# Editing a minibinder against a DUF4363 family protein

The target is a DUF4363 family protein from Bacillaceae, possibly a single domain of it. Its binding site is mostly helical, mixing aromatic and aliphatic side chains with some polar and charged ones.

Target sequence: MKMYPILLIAIILLVSTNQFGKDEFNEKIANLEHSLNKEDWVLAKKQMDDLSSYYDKNLWKVQLVGGEAEYKDLYETISRLRILIEEEDRTDSRMELETVKTLIEHIYSF

Starting minibinder, 75 residues: MKLFSRSRKYSQDDLIKALILELAPIAAKKYGMSPEEVEEAVRPYKKQEALPPPSEMTPPQRAFHEFMRKVLKAL

Here is the predicted structure of the unmutated complex.
């Protein structure tokens, strides 16, 4: 059993990328925040799908760094945000998106 | 750097999976896991799928999950 490839992979990952997808979550959050501020609901709905798909595809990584309560809260917050964007509710969508930002910061403070 | 950044999500996930699979034998030795228990514990990571809820995790799954969290926290 050899640890060298694991350590090298881990070091490369830490040096060259943000931890387990945090930067990409933040990028998607910022994109959605921008479209919500502009009330561009066509773009906001597409970016909401992008955020949700990223969460679903990357949940296994989120579960490694976050506690159960945190990632369950994140899932529920994303679910509510989707509904609010479908209703084109700018104020409540922005509030829930801020909650998503906060949960991401807590989860990735690992 | 840009090429690595563009393919980072794909190659990043592959690197994390490789890390998990390289650490599995170490966890197996530390926690006395049989090969079958190791396979059970690593299966969600191989498939890159959501982990079971803690209430549905088997003891090998919980042990491996906590081992991985400790390793990653140290990095």
């Amino acid at each position: 059993m050899k640890m060298y490839p694991i350590l090298l992979i881990a070091i490369i990952l830490l040096v060259s990328t943000n931890q387990f997808g945090k930067d990409e979550f933040n990028e998607k959050i910022a994109n959605l925040e921008h479209s919500l501020n502009k009330e561009d609901w066509v773009l906001a709905k597409k970016q909401m799908d992008d955020l949700s798909s990223y969460y679903d595809k990357n949940l296994w990584k989120v579960q490694l760094v976050g506690g159960e309560a945190e990632y369950k809260d994140l899932y529920e917050t994303i679910s509510r945000l989707r509904i609010l964007i479908e209703e084109e509710d700018r104020t409540d969508s922005r509030m829930e998106l801020e909650t998503v930002k906060t949960l991401i910061e807590h989860i990735y403070s690992f | 750097m840009k090429l690595f950044s563009r393919s980072r999500k794909y190659s990043q996930d592959d690197l994390i999976k490789a890390l998990i699979l390289e650490l599995a034998p170490i966890a197996a030795k530390k926690y006395g896991m049989s090969p079958e228990e190791v396979e059970e514990a690593v299966r969600p990571y191989k498939k890159q799928e959501a982990l079971p809820p803690p209430s549905e995790m088997t003891p090998p799954q919980r042990a491996f999950h906590e081992f991985m969290r400790k390793v990653l926290k140290a990095l």

At the start, binder I16, Y45, M68 and L72 cover a nonpolar patch formed by target F20, W60 and L64. Binder D13 forms a salt bridge with target K61, and a binder loop runs past target L59, Q63 and E68. All structures and binding effects described here are computed, not measured.

## 1. S7L

Q: What does S7L do in the binder's first helix?

A: Predicted affinity is about the same. Neither serine nor leucine keeps a steady contact with the target, and the starting design remains the current lead.

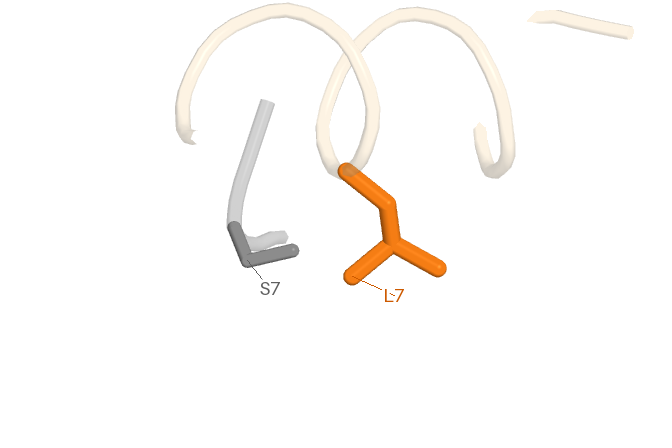
S7L, with the old binder overlaid on the new pose, the old side chain gray and the new one orange; target residues, blue in close-ups, are too distant to appear. Throughout, dashed lines are the polar contacts of just the one model drawn; the discussion ignores those that don't recur across predictions.

## 2. Q12E

Q: How does Q12E, in the second helix, fare?

A: It leaves predicted affinity essentially unchanged and is dropped. Glutamine only grazes target T17 and N18, whereas glutamate hydrogen-bonds to the backbone of target F20 and forms a salt bridge with target K61. The cost of pulling water off the new charge may offset those gains.

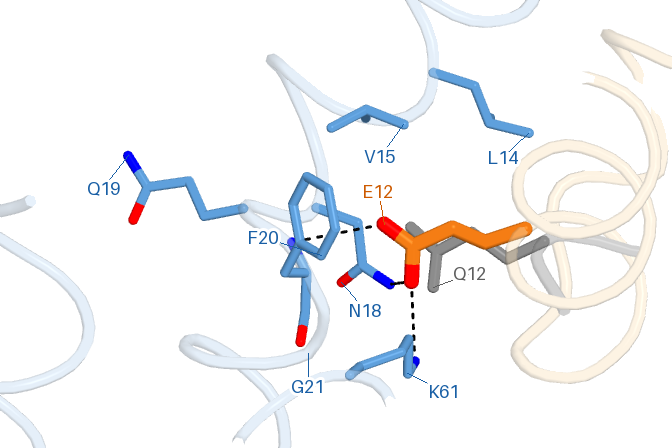
Q12E with target L14, V15, N18, Q19, F20, G21 and K61.

## 3. E22D

Q: What follows when E22D shortens an acidic side chain?

A: Predicted affinity holds level, so the current lead stays. Neither acid engages the target steadily from this second-helix position.

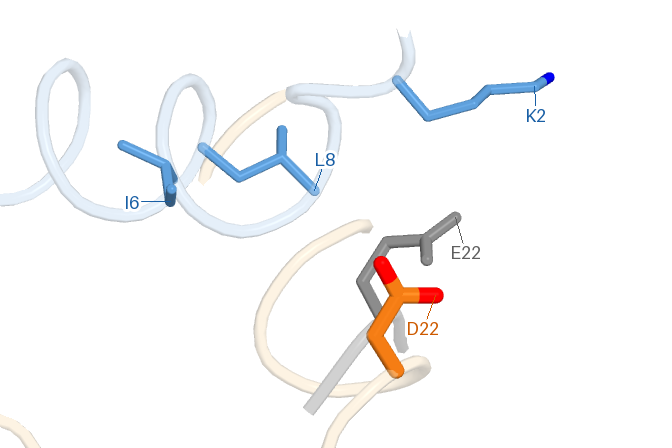
E22D with target K2, I6 and L8.

## 4. R8V

Q: What is the effect of R8V in the first helix?

A: There is no clear change in predicted affinity, and the edit is set aside. Arginine has no lasting target contact to lose, and valine finds none.

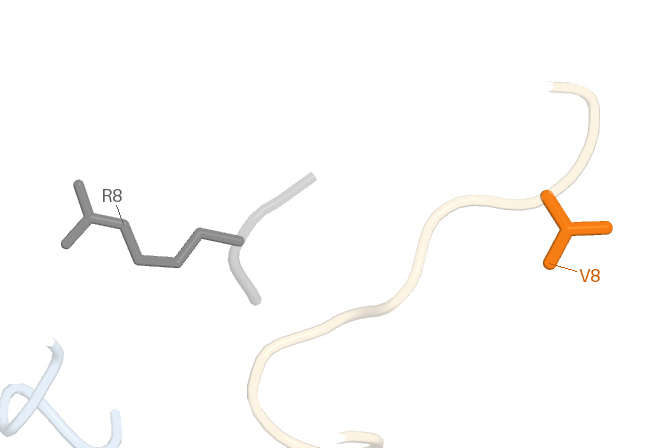
R8V, with the old binder overlaid on the new pose and no target residue in range.

## 5. I16V

Q: How does the second helix respond to I16V?

A: Predicted affinity is similar, and isoleucine stays. Valine, one carbon smaller, loses touch with target K61 but still rests against target F20 and W60, suggesting that the aromatic contacts matter more.

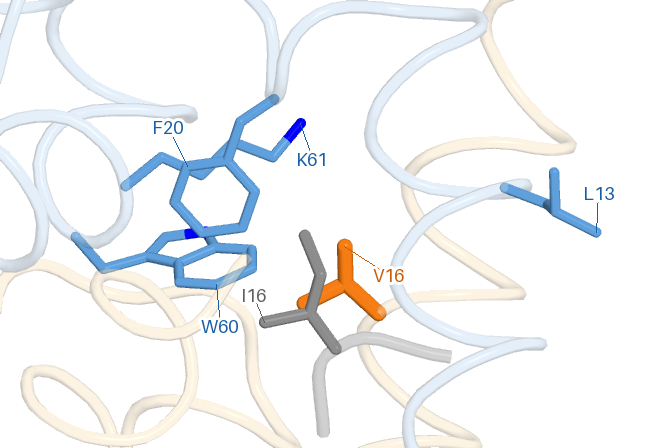
I16V with target L13, F20, W60 and K61.

## 6. P53Y

Q: What does P53Y do in the binder loop?

A: Predicted affinity is higher, and this design becomes the current lead. Proline has no steady partner, while tyrosine lies against target Y71 and K72. Its broad ring probably extends the interface by covering an aromatic neighbor and the hydrocarbon part of the lysine.

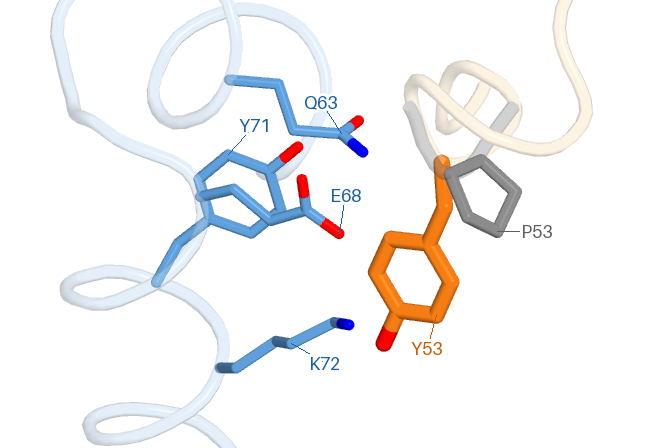
P53Y with target Q63, E68, Y71 and K72.

## 7. H65Y

Q: What comes of H65Y in the fourth helix?

A: The design has higher predicted affinity, so the edit is carried forward. In the preceding lead, histidine simply leans on target Q63. Tyrosine hydrogen-bonds to that residue's backbone and touches both it and target L64. The larger ring's fit seems to outweigh a lost contact between binder Y45 and target W60.

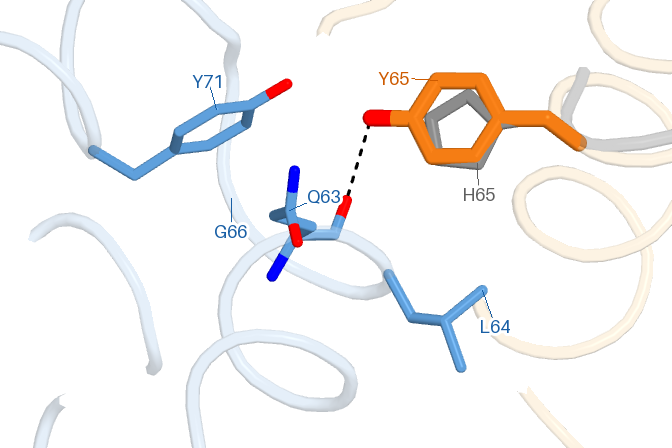
H65Y with target Q63, L64, G66 and Y71.

## 8. A50K

Q: What happens when A50K puts a charge in the loop?

A: Predicted affinity hardly moves, and alanine is retained. Both side chains touch target L59, and lysine gains no salt bridge. Binder Y65 also loses its contact with target L64, at no evident cost.

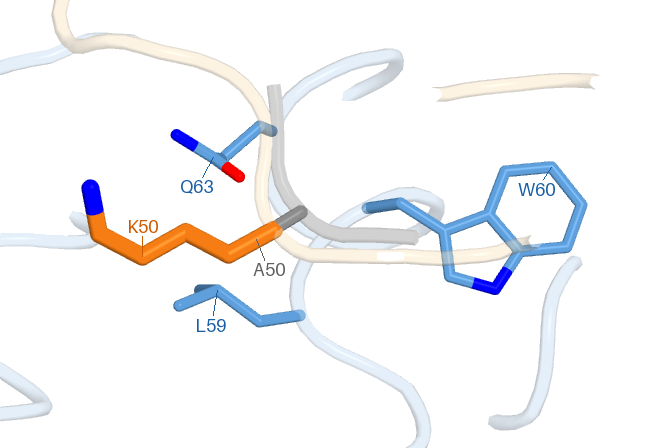
A50K with target L59, W60 and Q63.

## 9. P54F

Q: How does the loop edit P54F compare with the current lead?

A: The two are about even in predicted affinity, so proline stays. Its packing against target E68 gives way to a hydrogen bond from the phenylalanine backbone to the same residue. Binder L19 also reaches target V15, and binder Y53 reaches target E68, without a clear net benefit.

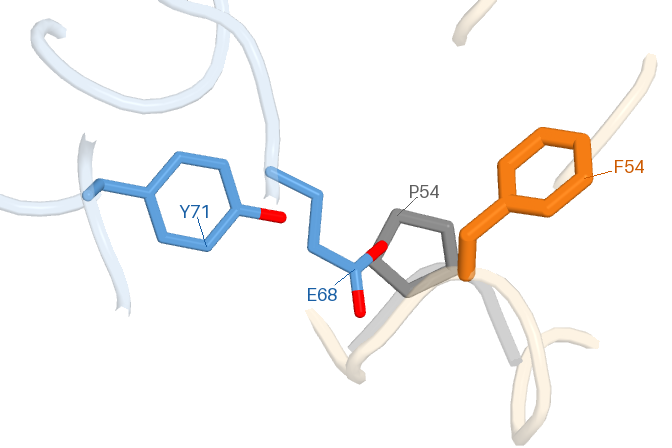
P54F with target E68 and Y71.

## 10. L51I

Q: What results when L51I moves a side-chain branch in the loop?

A: Predicted affinity is lower, and leucine is kept. Isoleucine preserves the contacts with target W60 and Q63, including the backbone hydrogen bond, and adds target L64. Other binder residues gain contacts too, so contacts do not explain the decline. Branching next to the backbone may strain the loop.

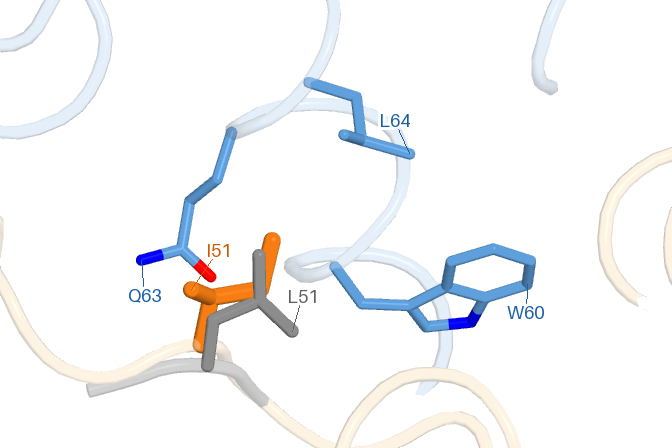
L51I with target W60, Q63 and L64.

## 11. L15N and I16L

Q: What do L15N and I16L do together in the second helix?

A: Predicted affinity stays about where it is, and neither edit is adopted. Asparagine gives up binder L15's contacts with target I12 and L13. Leucine at 16 also loses target L13 but keeps target F20, W60 and K61. The lost contacts appear dispensable here, though the edits' separate effects are unknown.

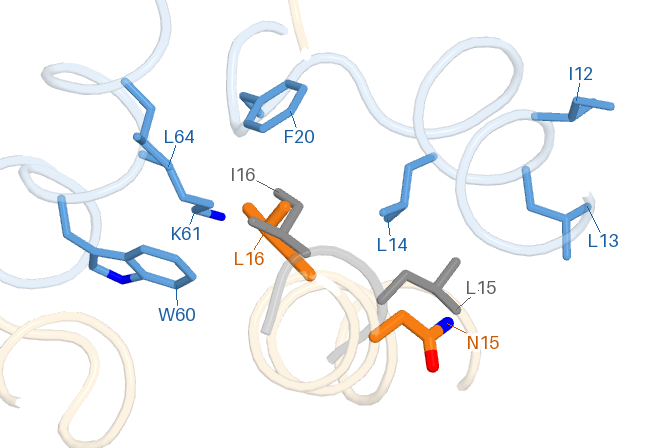
L15N and I16L with target I12, L13, L14, F20, W60, K61 and L64.

## 12. P52R

Q: How does the loop take P52R?

A: This design has lower predicted affinity, and the current lead stands. Both residues only brush target Q63, but binder L51 now loses target W60, and binder Y65 loses target L64. Proline's rigidity may help by positioning its neighbors.

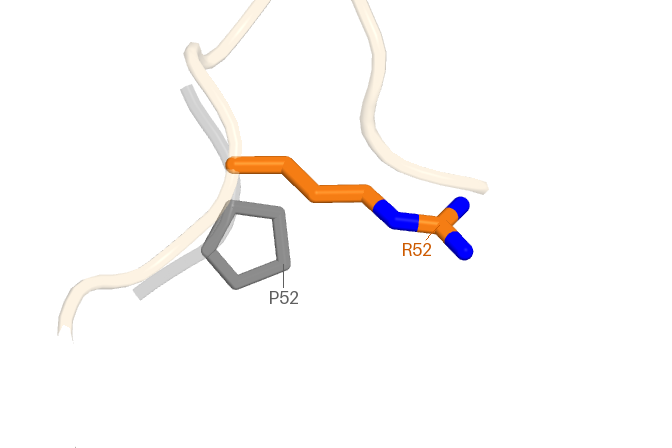
P52R, with no target residue near enough to draw.

## 13. R8K and L72I

Q: What is the outcome of pairing R8K in the first helix with L72I in the fourth?

A: Predicted affinity is higher, and both edits enter the current lead. Position 8 has no steady contact either way, and isoleucine meets target F20 and L64 as leucine does. Elsewhere, binder S55 gains a hydrogen bond to target E68. That bond or a closer nonpolar fit may contribute, but neither edit can be credited alone.

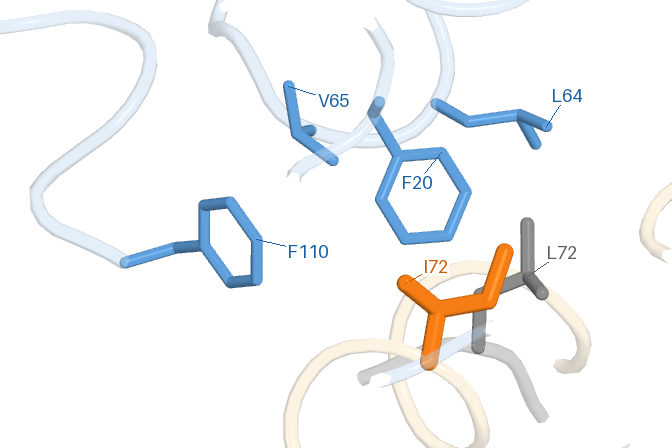
L72I with target F20, L64, V65 and F110.

## 14. P25A

Q: What happens when P25A removes a proline from the second helix?

A: Lower predicted affinity results, so proline remains. Neither residue holds a target contact. Binder D13, however, loses its packing with target W60 and K61, and binder I16 loses target K61. Proline may shape the helix to seat these residues, and new contacts from binder L51 to target L64 and binder I72 to target F110 apparently cannot compensate.

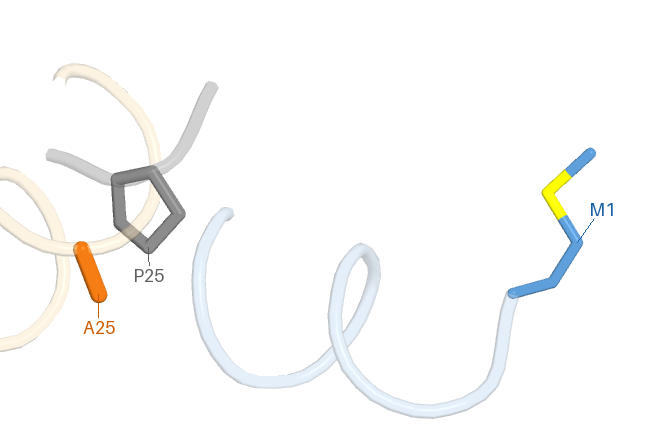
P25A with target M1.

## 15. S7L

Q: What does S7L do in the current lead?

A: Predicted affinity is higher, and the edit is kept. Where serine has no steady contact, leucine nestles against target L7, A10 and L14. Binder F4 joins in against target A10, L13 and L14, a plausible match of two nonpolar helix faces. The same edit is neutral in design 1, so its value seems to depend on the edits accumulated since.

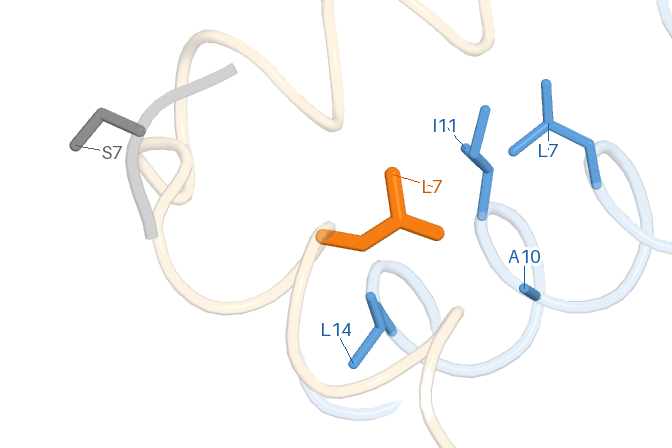
S7L with target L7, A10, I11 and L14, the old binder overlaid on the new pose.

## 16. L3M

Q: How does L3M fare near the binder's N-terminus?

A: Predicted affinity is comparable, and leucine stays. Methionine loses leucine's contacts with target I6, L7 and A10, while binder F4 lets go of target A10 and L13. This tip of the helix may contribute little.

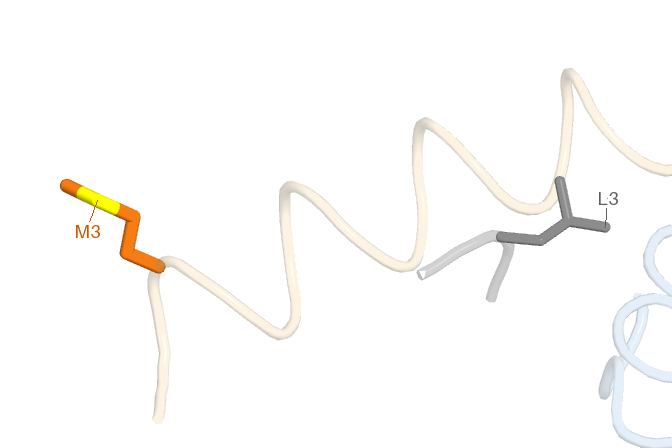
L3M, with the old binder overlaid on the new pose and no target residue close enough to show.

## 17. D13E

Q: What follows when D13E lengthens an acidic side chain in the second helix?

A: Predicted affinity is far lower, and the edit is discarded. Aspartate sits against target W60 and K61 and forms a salt bridge with the lysine, while glutamate keeps none of this. Binder Q12 and I16 also lose interactions with target N18, and binder L19 with target V15. The charge is unchanged, so side-chain length is the likely problem.

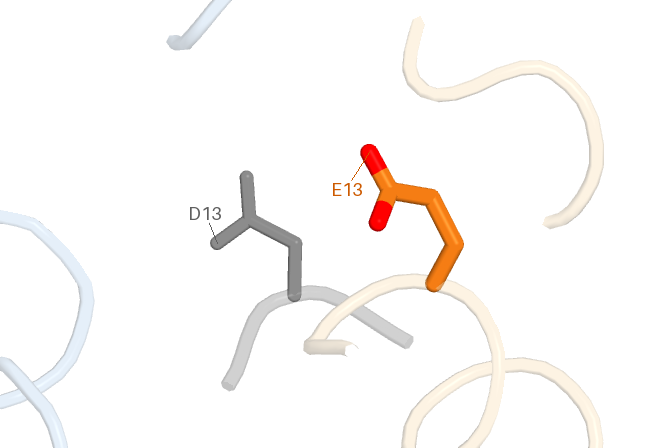
D13E, with the old binder overlaid on the new pose and no target residue within drawing range.

## 18. E22P

Q: What does E22P do in the second helix?

A: It gives much lower predicted affinity, leaving the current lead in place. Glutamate by now touches target M3, and proline does not. Contacts shift along the helix: binder D13 loses its packing with target K61, and binder Q12 trades a hydrogen bond with target N18 for one with target V15. Since aspartate is tolerated in design 3, proline probably distorts the helix, as it cannot donate a backbone hydrogen bond.

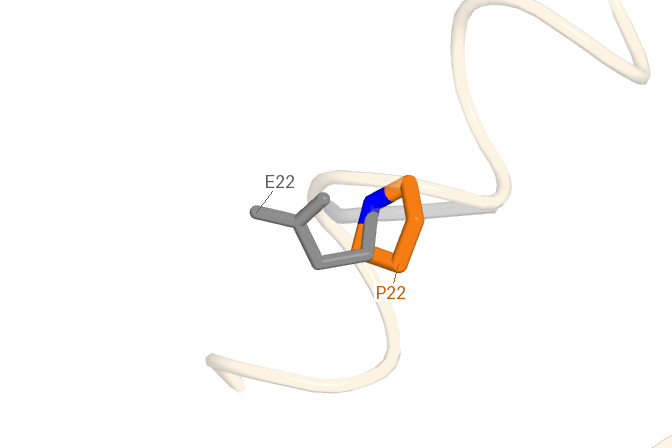
E22P, with the old binder overlaid on the new pose and no target residue near enough to appear.

## What this target wants from a binder

The best overall is design 15, which carries S7L, R8K, P53Y, H65Y and L72I. Its predicted affinity is far higher than the starting design's, and its interface is modelled with confidence.

Final sequence: MKLFSRLKKYSQDDLIKALILELAPIAAKKYGMSPEEVEEAVRPYKKQEALPYPSEMTPPQRAFYEFMRKVIKAL

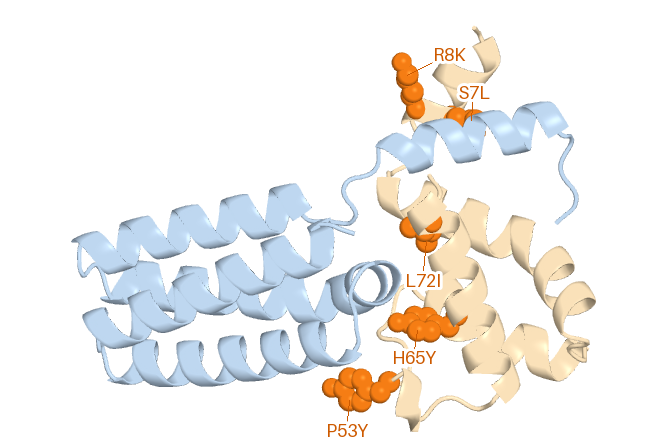
The final complex, with the target pale blue, the binder pale orange and side chains that differ from the start as orange spheres.

The predictions favor a short acid at binder position 13, paired with target K61, and aliphatic side chains at binder 16 and 72 over the patch of target F20, W60 and L64. Position 16 tolerates modest changes in shape. Tyrosine is favored at binder 65, beside target Q63, and at binder 53, against target Y71 and K72. Leucine suits binder 51 and, with the other retained edits present, binder 7, where it meets the target's nonpolar N-terminal helix.

The predictions argue against lengthening binder D13, swapping binder L51 for isoleucine, replacing binder P25 or P52, and placing proline at binder 22. Extra contacts alone do not ensure higher predicted affinity, and residues that scarcely meet the target can still matter, probably by holding the others in place.